# Reading an antibody interface with a Spongiibacter HIT domain-containing protein

The starting design is an antibody Fv modelled against a HIT domain-containing protein from Spongiibacter.

Target: MSDCIFCQIVAGQLPCHEVYRDDQLLCFMDIAPASNGHCLIIPHEHHDDIFTMSDTLLAAVNQFAGRLAPILKAHCQADGIGVHQLNGAAAGQTVFHYHMHLIPAYPGQSIQIHGRAQGDPQQLADNATALREALATGN

Starting design: VH: QITLKESGPTLVKPTQTLTLTCTFSGFSLSKLGVGVSWIRQPPGKALEWLASIFRKGKNSNNPSLKSRLTVTKDTSKNQVVLTMTNMDPVDTATYYCARGESRRDGGNGFDVWGQGTLVTVSS VL: DIQMTQSPSSLSTSVGDRVTITCRASQGIDSFVAWYQQKPGKAPKLLIYAASTLQSGVASRFSGSGSGTDFTFTISSLQPEDVATYFCQQVYDPTWTFGQGTKLEIK

Numbering runs sequentially along each chain. In VH, Gly33 forms a backbone hydrogen bond with target Ala11, Phe54 lies against target Ala11, Gly12 and Gln13, and Arg104 reaches target Glu18 and Arg132. In VL, Phe32 covers target Pro15 through His17, while Asp30 and Tyr92 hydrogen-bond to target His17 and Gln118, respectively.

Every structure and every effect on binding here is computed, not measured.

## Trial 1

Problem: Which way does tyrosine in place of VH Phe54 shift affinity?

Solution: Upward; predicted affinity rises. Both rings rest on target Ala11, Gly12 and Gln13 from CDR-H2, while VH Arg104 loses contact with target Glu18. The added hydroxyl may suit this partly polar surface, but the contacts do not explain the gain. The Tyr54 variant becomes the working design.

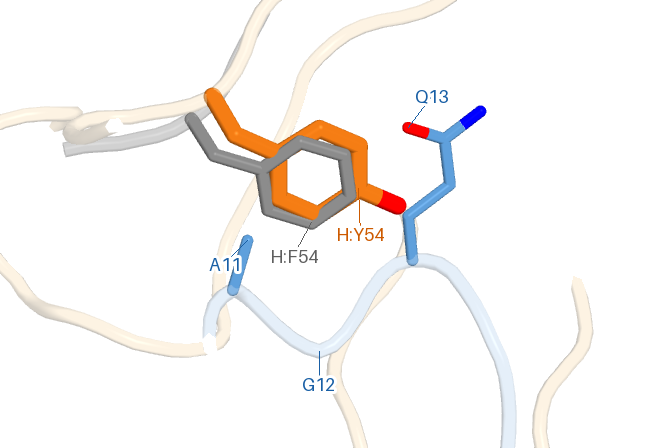
Tyrosine in place of VH Phe54 beside target Ala11, Gly12 and Gln13, with the old side chain gray, the new one orange and target residues blue. Throughout, dashed lines are the polar contacts of just the one model drawn; the discussion ignores those that don't recur across predictions.

## Trial 2

Problem: Will the variant with asparagine in place of VH Asp105 bind worse?

Solution: Yes, it is predicted to bind far worse. This CDR-H3 aspartate has no consistent target contact, yet its neutral counterpart leaves the antibody without a reliable placement. The charge may support the loop's shape, though no contact shows this.

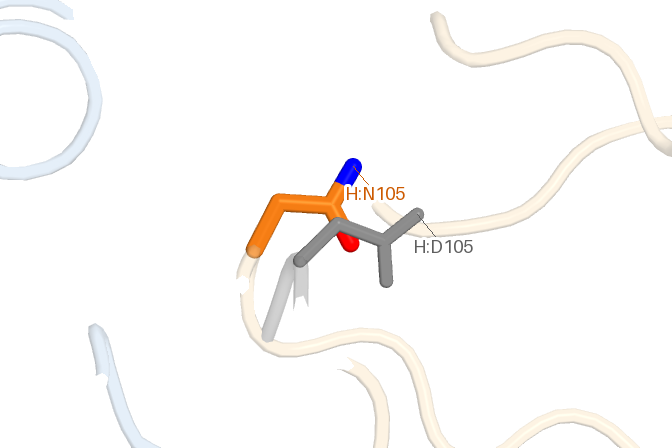
Asparagine in place of VH Asp105, with no target residue near enough to draw.

## Trial 3

Problem: Does leucine in place of VL Asp30 help, hurt or make no difference?

Solution: It hurts predicted binding badly. In CDR-L1, aspartate hydrogen-bonds to target His17 and touches target Pro121. Leucine meets target Ile31, Gln118 and Pro121 but leaves the histidine. Contacts also shift elsewhere, and the new packing apparently cannot replace the polar bond.

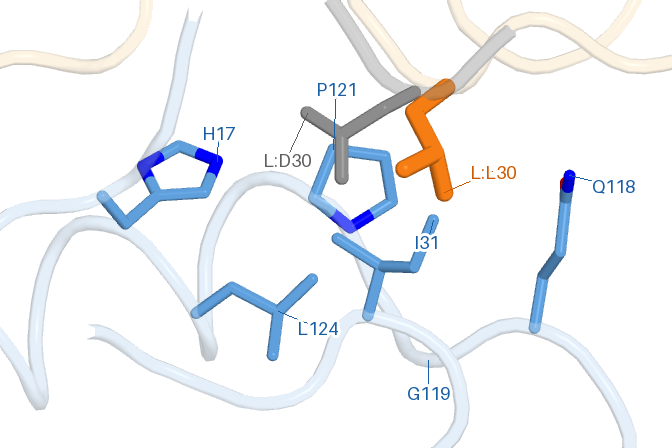
Leucine in place of VL Asp30 among target His17, Ile31, Gln118 and Pro121.

## Trial 4

Problem: Does leucine in place of VH Arg104 cost us anything?

Solution: Yes, modelled binding weakens. The CDR-H3 arginine sits near the like charge of target Arg132; leucine removes that pairing and rests against target Glu18. A positive charge near this glutamate may be worth more than relief from repulsion.

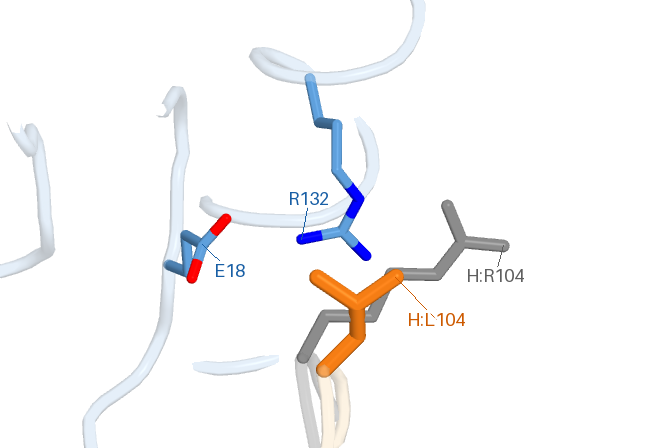
Leucine in place of VH Arg104, with target Glu18 and Arg132.

## Trial 5

Problem: Our budget covers only improvements. Does a variant with tryptophan in place of VH Gly33, leucine in place of VH Tyr54 and glutamate in place of VH Lys58 qualify?

Solution: It doesn't; predicted binding falls sharply. Beforehand, Gly33 bonds to the backbone of target Ala11, Tyr54 covers target Ala11 through Gln13, and Lys58 touches target Met1 and Ser2. Afterward, no dependable arrangement emerges. Tryptophan may crowd the close backbone approach, but no single edit can be blamed.

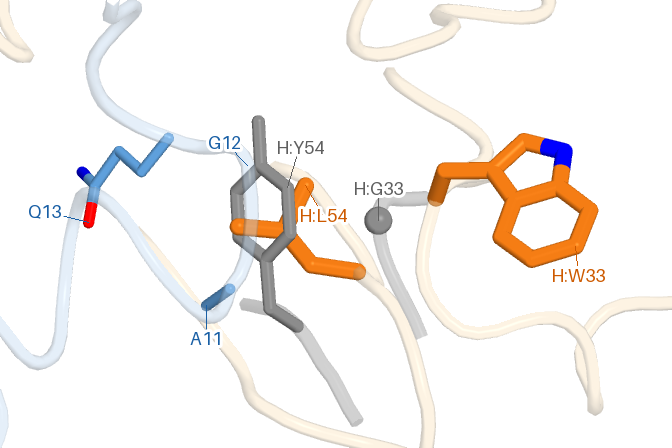
Leucine in place of VH Tyr54 and tryptophan in place of VH Gly33, near target Ala11, Gly12 and Gln13.

## Trial 6

Problem: In which direction does asparagine in place of VL Tyr92 move affinity?

Solution: Downward; expected affinity drops steeply. The CDR-L3 tyrosine leans on target Ile31 and hydrogen-bonds to target Gln118. Asparagine, probably too short for either job, only grazes target Leu14. The backbone bond from VL Gly28 to target Gln118 is among further losses, and a new salt bridge between VH Arg104 and target Glu18 does not compensate.

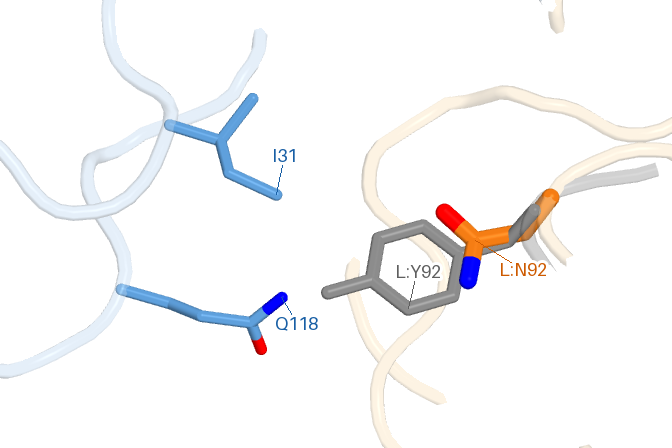
Asparagine in place of VL Tyr92, with target Ile31 and Gln118.

## Trial 7

Problem: Is binding going to suffer with phenylalanine in place of VH Tyr54, glutamate in place of VH Lys58 and alanine in place of VH Gly106?

Solution: Yes, computed binding is far worse, and the complex is too uncertain to assign contacts. In the working design, CDR-H3 Gly106 skims target Pro15 and Cys16, where a methyl group might not fit. Phenylalanine undoes the edit of trial 1, and glutamate reverses a charge beside the target's N-terminus. That reversal also appears in trial 5, but neither trial isolates it.

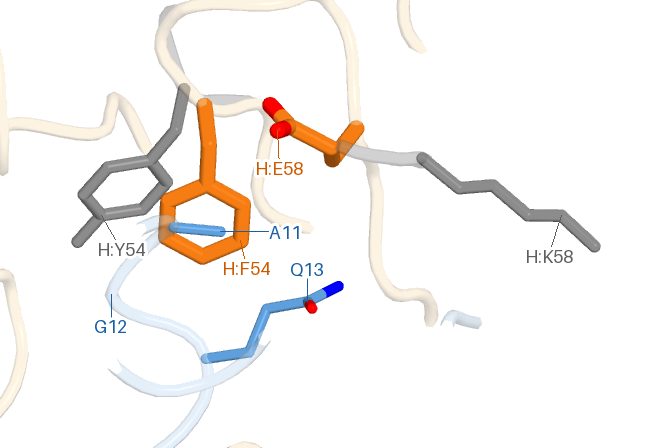
Phenylalanine in place of VH Tyr54 and glutamate in place of VH Lys58, with target Ala11, Gly12 and Gln13 and the old binder overlaid on the new pose.

## Trial 8

Problem: How would you rate valine in place of VH Leu32, phenylalanine in place of VH Arg55 and isoleucine in place of VH Lys58: helpful, harmful or neutral?

Solution: Helpful; predicted binding improves. In CDR-H1, Val32 settles against target Arg21, one of several residues that leucine only brushes. In CDR-H2, Phe55 meets target Ala11 where arginine has no lasting partner, and Ile58 contacts target Ser2, Gln8 and Ala11 where lysine meets target Met1 and Ser2. The VH Asn59 backbone also gains a hydrogen bond to target Ser2, and VH Arg104 a salt bridge to target Glu18.

Hydrophobic packing along the target's N-terminal helix plausibly contributes, though the credit belongs to the set. All three edits join the working design.

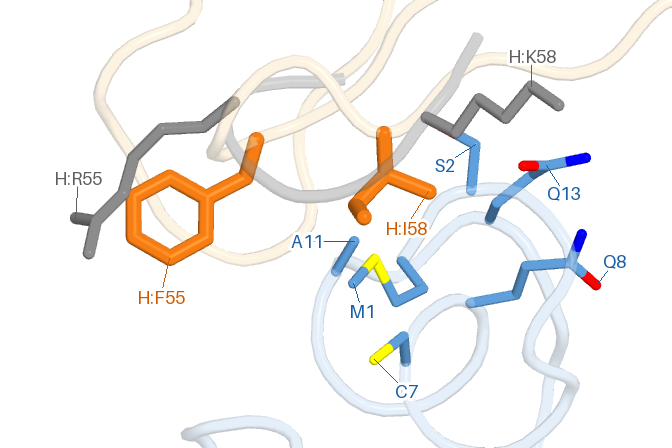
Isoleucine in place of VH Lys58 and phenylalanine in place of VH Arg55, near target Ser2, Gln8 and Ala11, with the old binder overlaid on the new pose.

## Trial 9

Problem: Is there a price for lysine in place of VH Ser60?

Solution: Yes, predicted binding declines. The CDR-H2 serine hydrogen-bonds to target Gln13. Lysine keeps only packing there and forms a salt bridge with target Asp3, while VH Ile58 loses target Ser2. A short, well-placed hydrogen bond seems more valuable here than a charge pair on a flexible side chain.

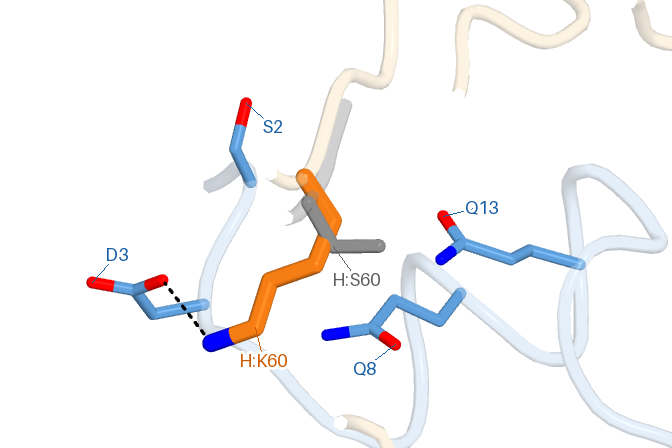
Lysine in place of VH Ser60 among target Ser2, Asp3, Gln8 and Gln13.

## Trial 10

Problem: If we can afford only better binders, does lysine in place of VH Arg103 qualify?

Solution: It qualifies; modelled binding goes up. Neither side chain holds a steady contact with the target from this CDR-H3 position, and both are positive, so the contacts leave the gain unexplained. Lys103 enters the working design.

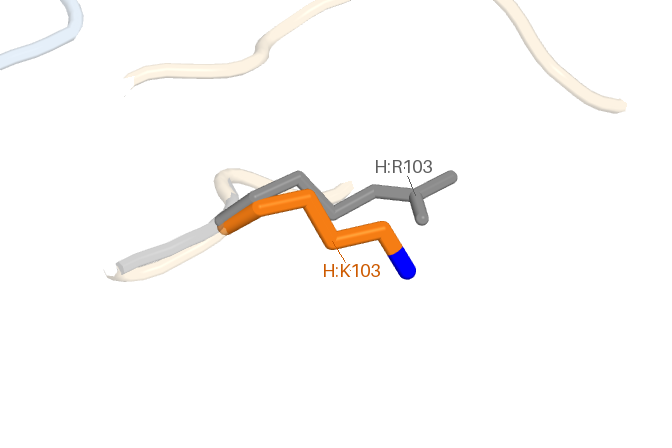
Lysine in place of VH Arg103, with no target residue close enough to show.

## Trial 11

Problem: In the present working design, which way does asparagine in place of VH Asp105 shift affinity?

Solution: Downward; affinity is predicted to drop, though less severely than in trial 2. Aspartate now grazes target Cys16, and asparagine grazes target Cys16 and His17, while VL Pro94 loses target Leu14. Two losses from the same edit suggest that aspartate matters indirectly, perhaps through loop shape or charge balance.

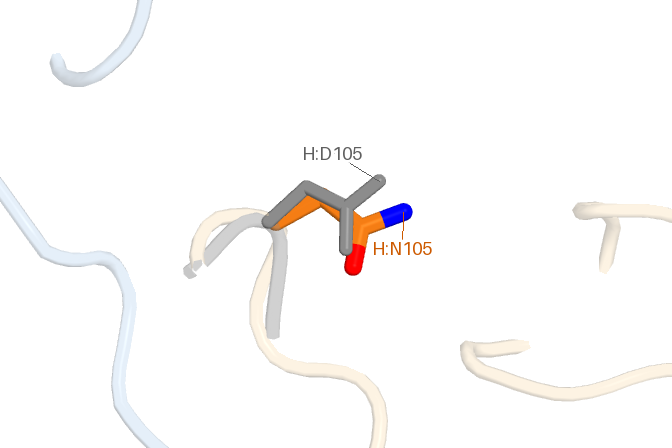
Asparagine in place of VH Asp105, with no target residue in drawing range.

## Trial 12

Problem: Will the variant with serine in place of VH Ile58 bind worse?

Solution: Yes, it is expected to bind worse. Isoleucine lies against target Met1, Ser2, Gln8 and Ala11, whereas serine keeps no regular contact. VH Val32 also leaves target Arg21. This single edit suggests that nonpolar bulk at VH position 58 is useful in its own right.

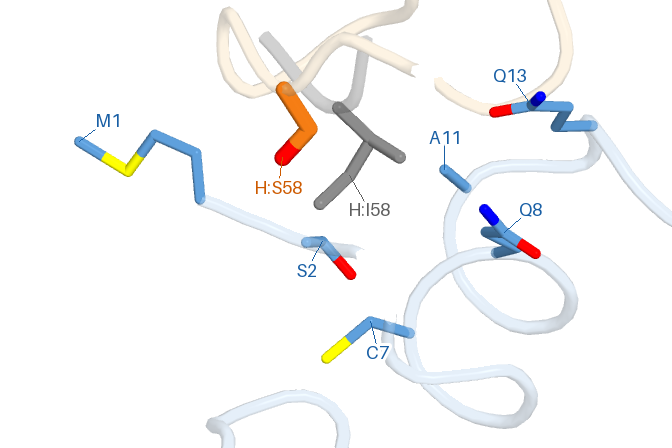
Serine in place of VH Ile58 beside target Met1, Ser2, Gln8 and Ala11.

## Trial 13

Problem: Is glutamate in place of VL Asp30 helpful, harmful or neutral?

Solution: Harmful; predicted binding is far weaker. Aspartate bonds to target His17 and touches target Pro121, but with glutamate the antibody cannot be placed with confidence. The charge is unchanged and the side chain is just one methylene longer. Together with the leucine in trial 3, this suggests the site needs both polarity and short reach.

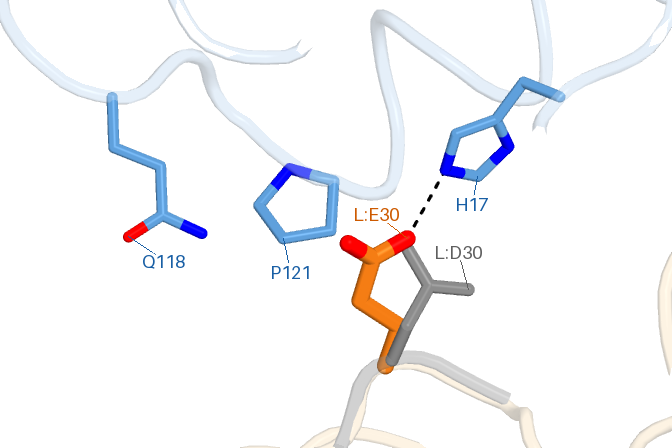
Glutamate in place of VL Asp30 near target His17, Gln118 and Pro121, with the old binder overlaid on the new pose.

## Trial 14

Problem: Does leucine in place of VH Asn108 earn a share of a budget reserved for improvements?

Solution: It doesn't; computed binding is about flat. The CDR-H3 asparagine hydrogen-bonds to the backbone of target Gly12 and Gln13, whereas leucine rests on target Pro15. Nonpolar contact appears to offset the lost bonds. The working design keeps asparagine.

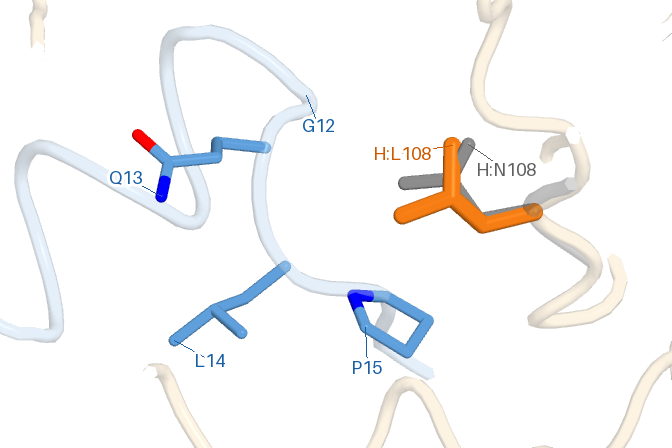
Leucine in place of VH Asn108 along target Gly12, Gln13, Leu14 and Pro15.

## What this target wants from a binder

The best design is the one from trial 10, with a confidently modelled interface and far better predicted binding than the start. It carries Val32, Tyr54, Phe55, Ile58 and Lys103 in VH, with VL unchanged.

Final design: VH: QITLKESGPTLVKPTQTLTLTCTFSGFSLSKVGVGVSWIRQPPGKALEWLASIYFKGINSNNPSLKSRLTVTKDTSKNQVVLTMTNMDPVDTATYYCARGESKRDGGNGFDVWGQGTLVTVSS VL: DIQMTQSPSSLSTSVGDRVTITCRASQGIDSFVAWYQQKPGKAPKLLIYAASTLQSGVASRFSGSGSGTDFTFTISSLQPEDVATYFCQQVYDPTWTFGQGTKLEIK

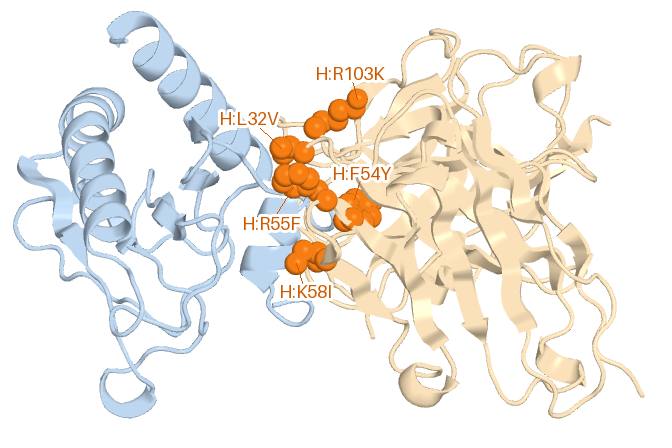
The whole final complex, with the target pale blue, the binder pale orange and side chains that differ from the start as orange spheres.

Along target Met1 through Gln13, the predictions favor tyrosine at VH 54, a branched hydrophobic side chain at VH 58 and a small hydrogen-bonding one at VH 60. VH Val32 and Phe55 add packing, and VH Gly33 and Gly106 make backbone bonds to target Ala11 and Cys16, although these four positions are tested only in combinations.

In VL, the predictions strongly favor the short, acidic Asp30 facing target His17, and Tyr92, whose ring and hydroxyl suit target Ile31 and Gln118. In CDR-H3, they prefer VH Lys103 and Asp105, for reasons the contacts leave open, and the positive VH Arg104 near target Glu18. VH 108 accepts asparagine or leucine.

The predictions argue against lengthening VL Asp30 or making it nonpolar, putting small polar residues at VL 92 or VH 58, neutralizing VH Arg104 or Asp105, and trading the hydrogen bond of VH Ser60 for a lysine salt bridge.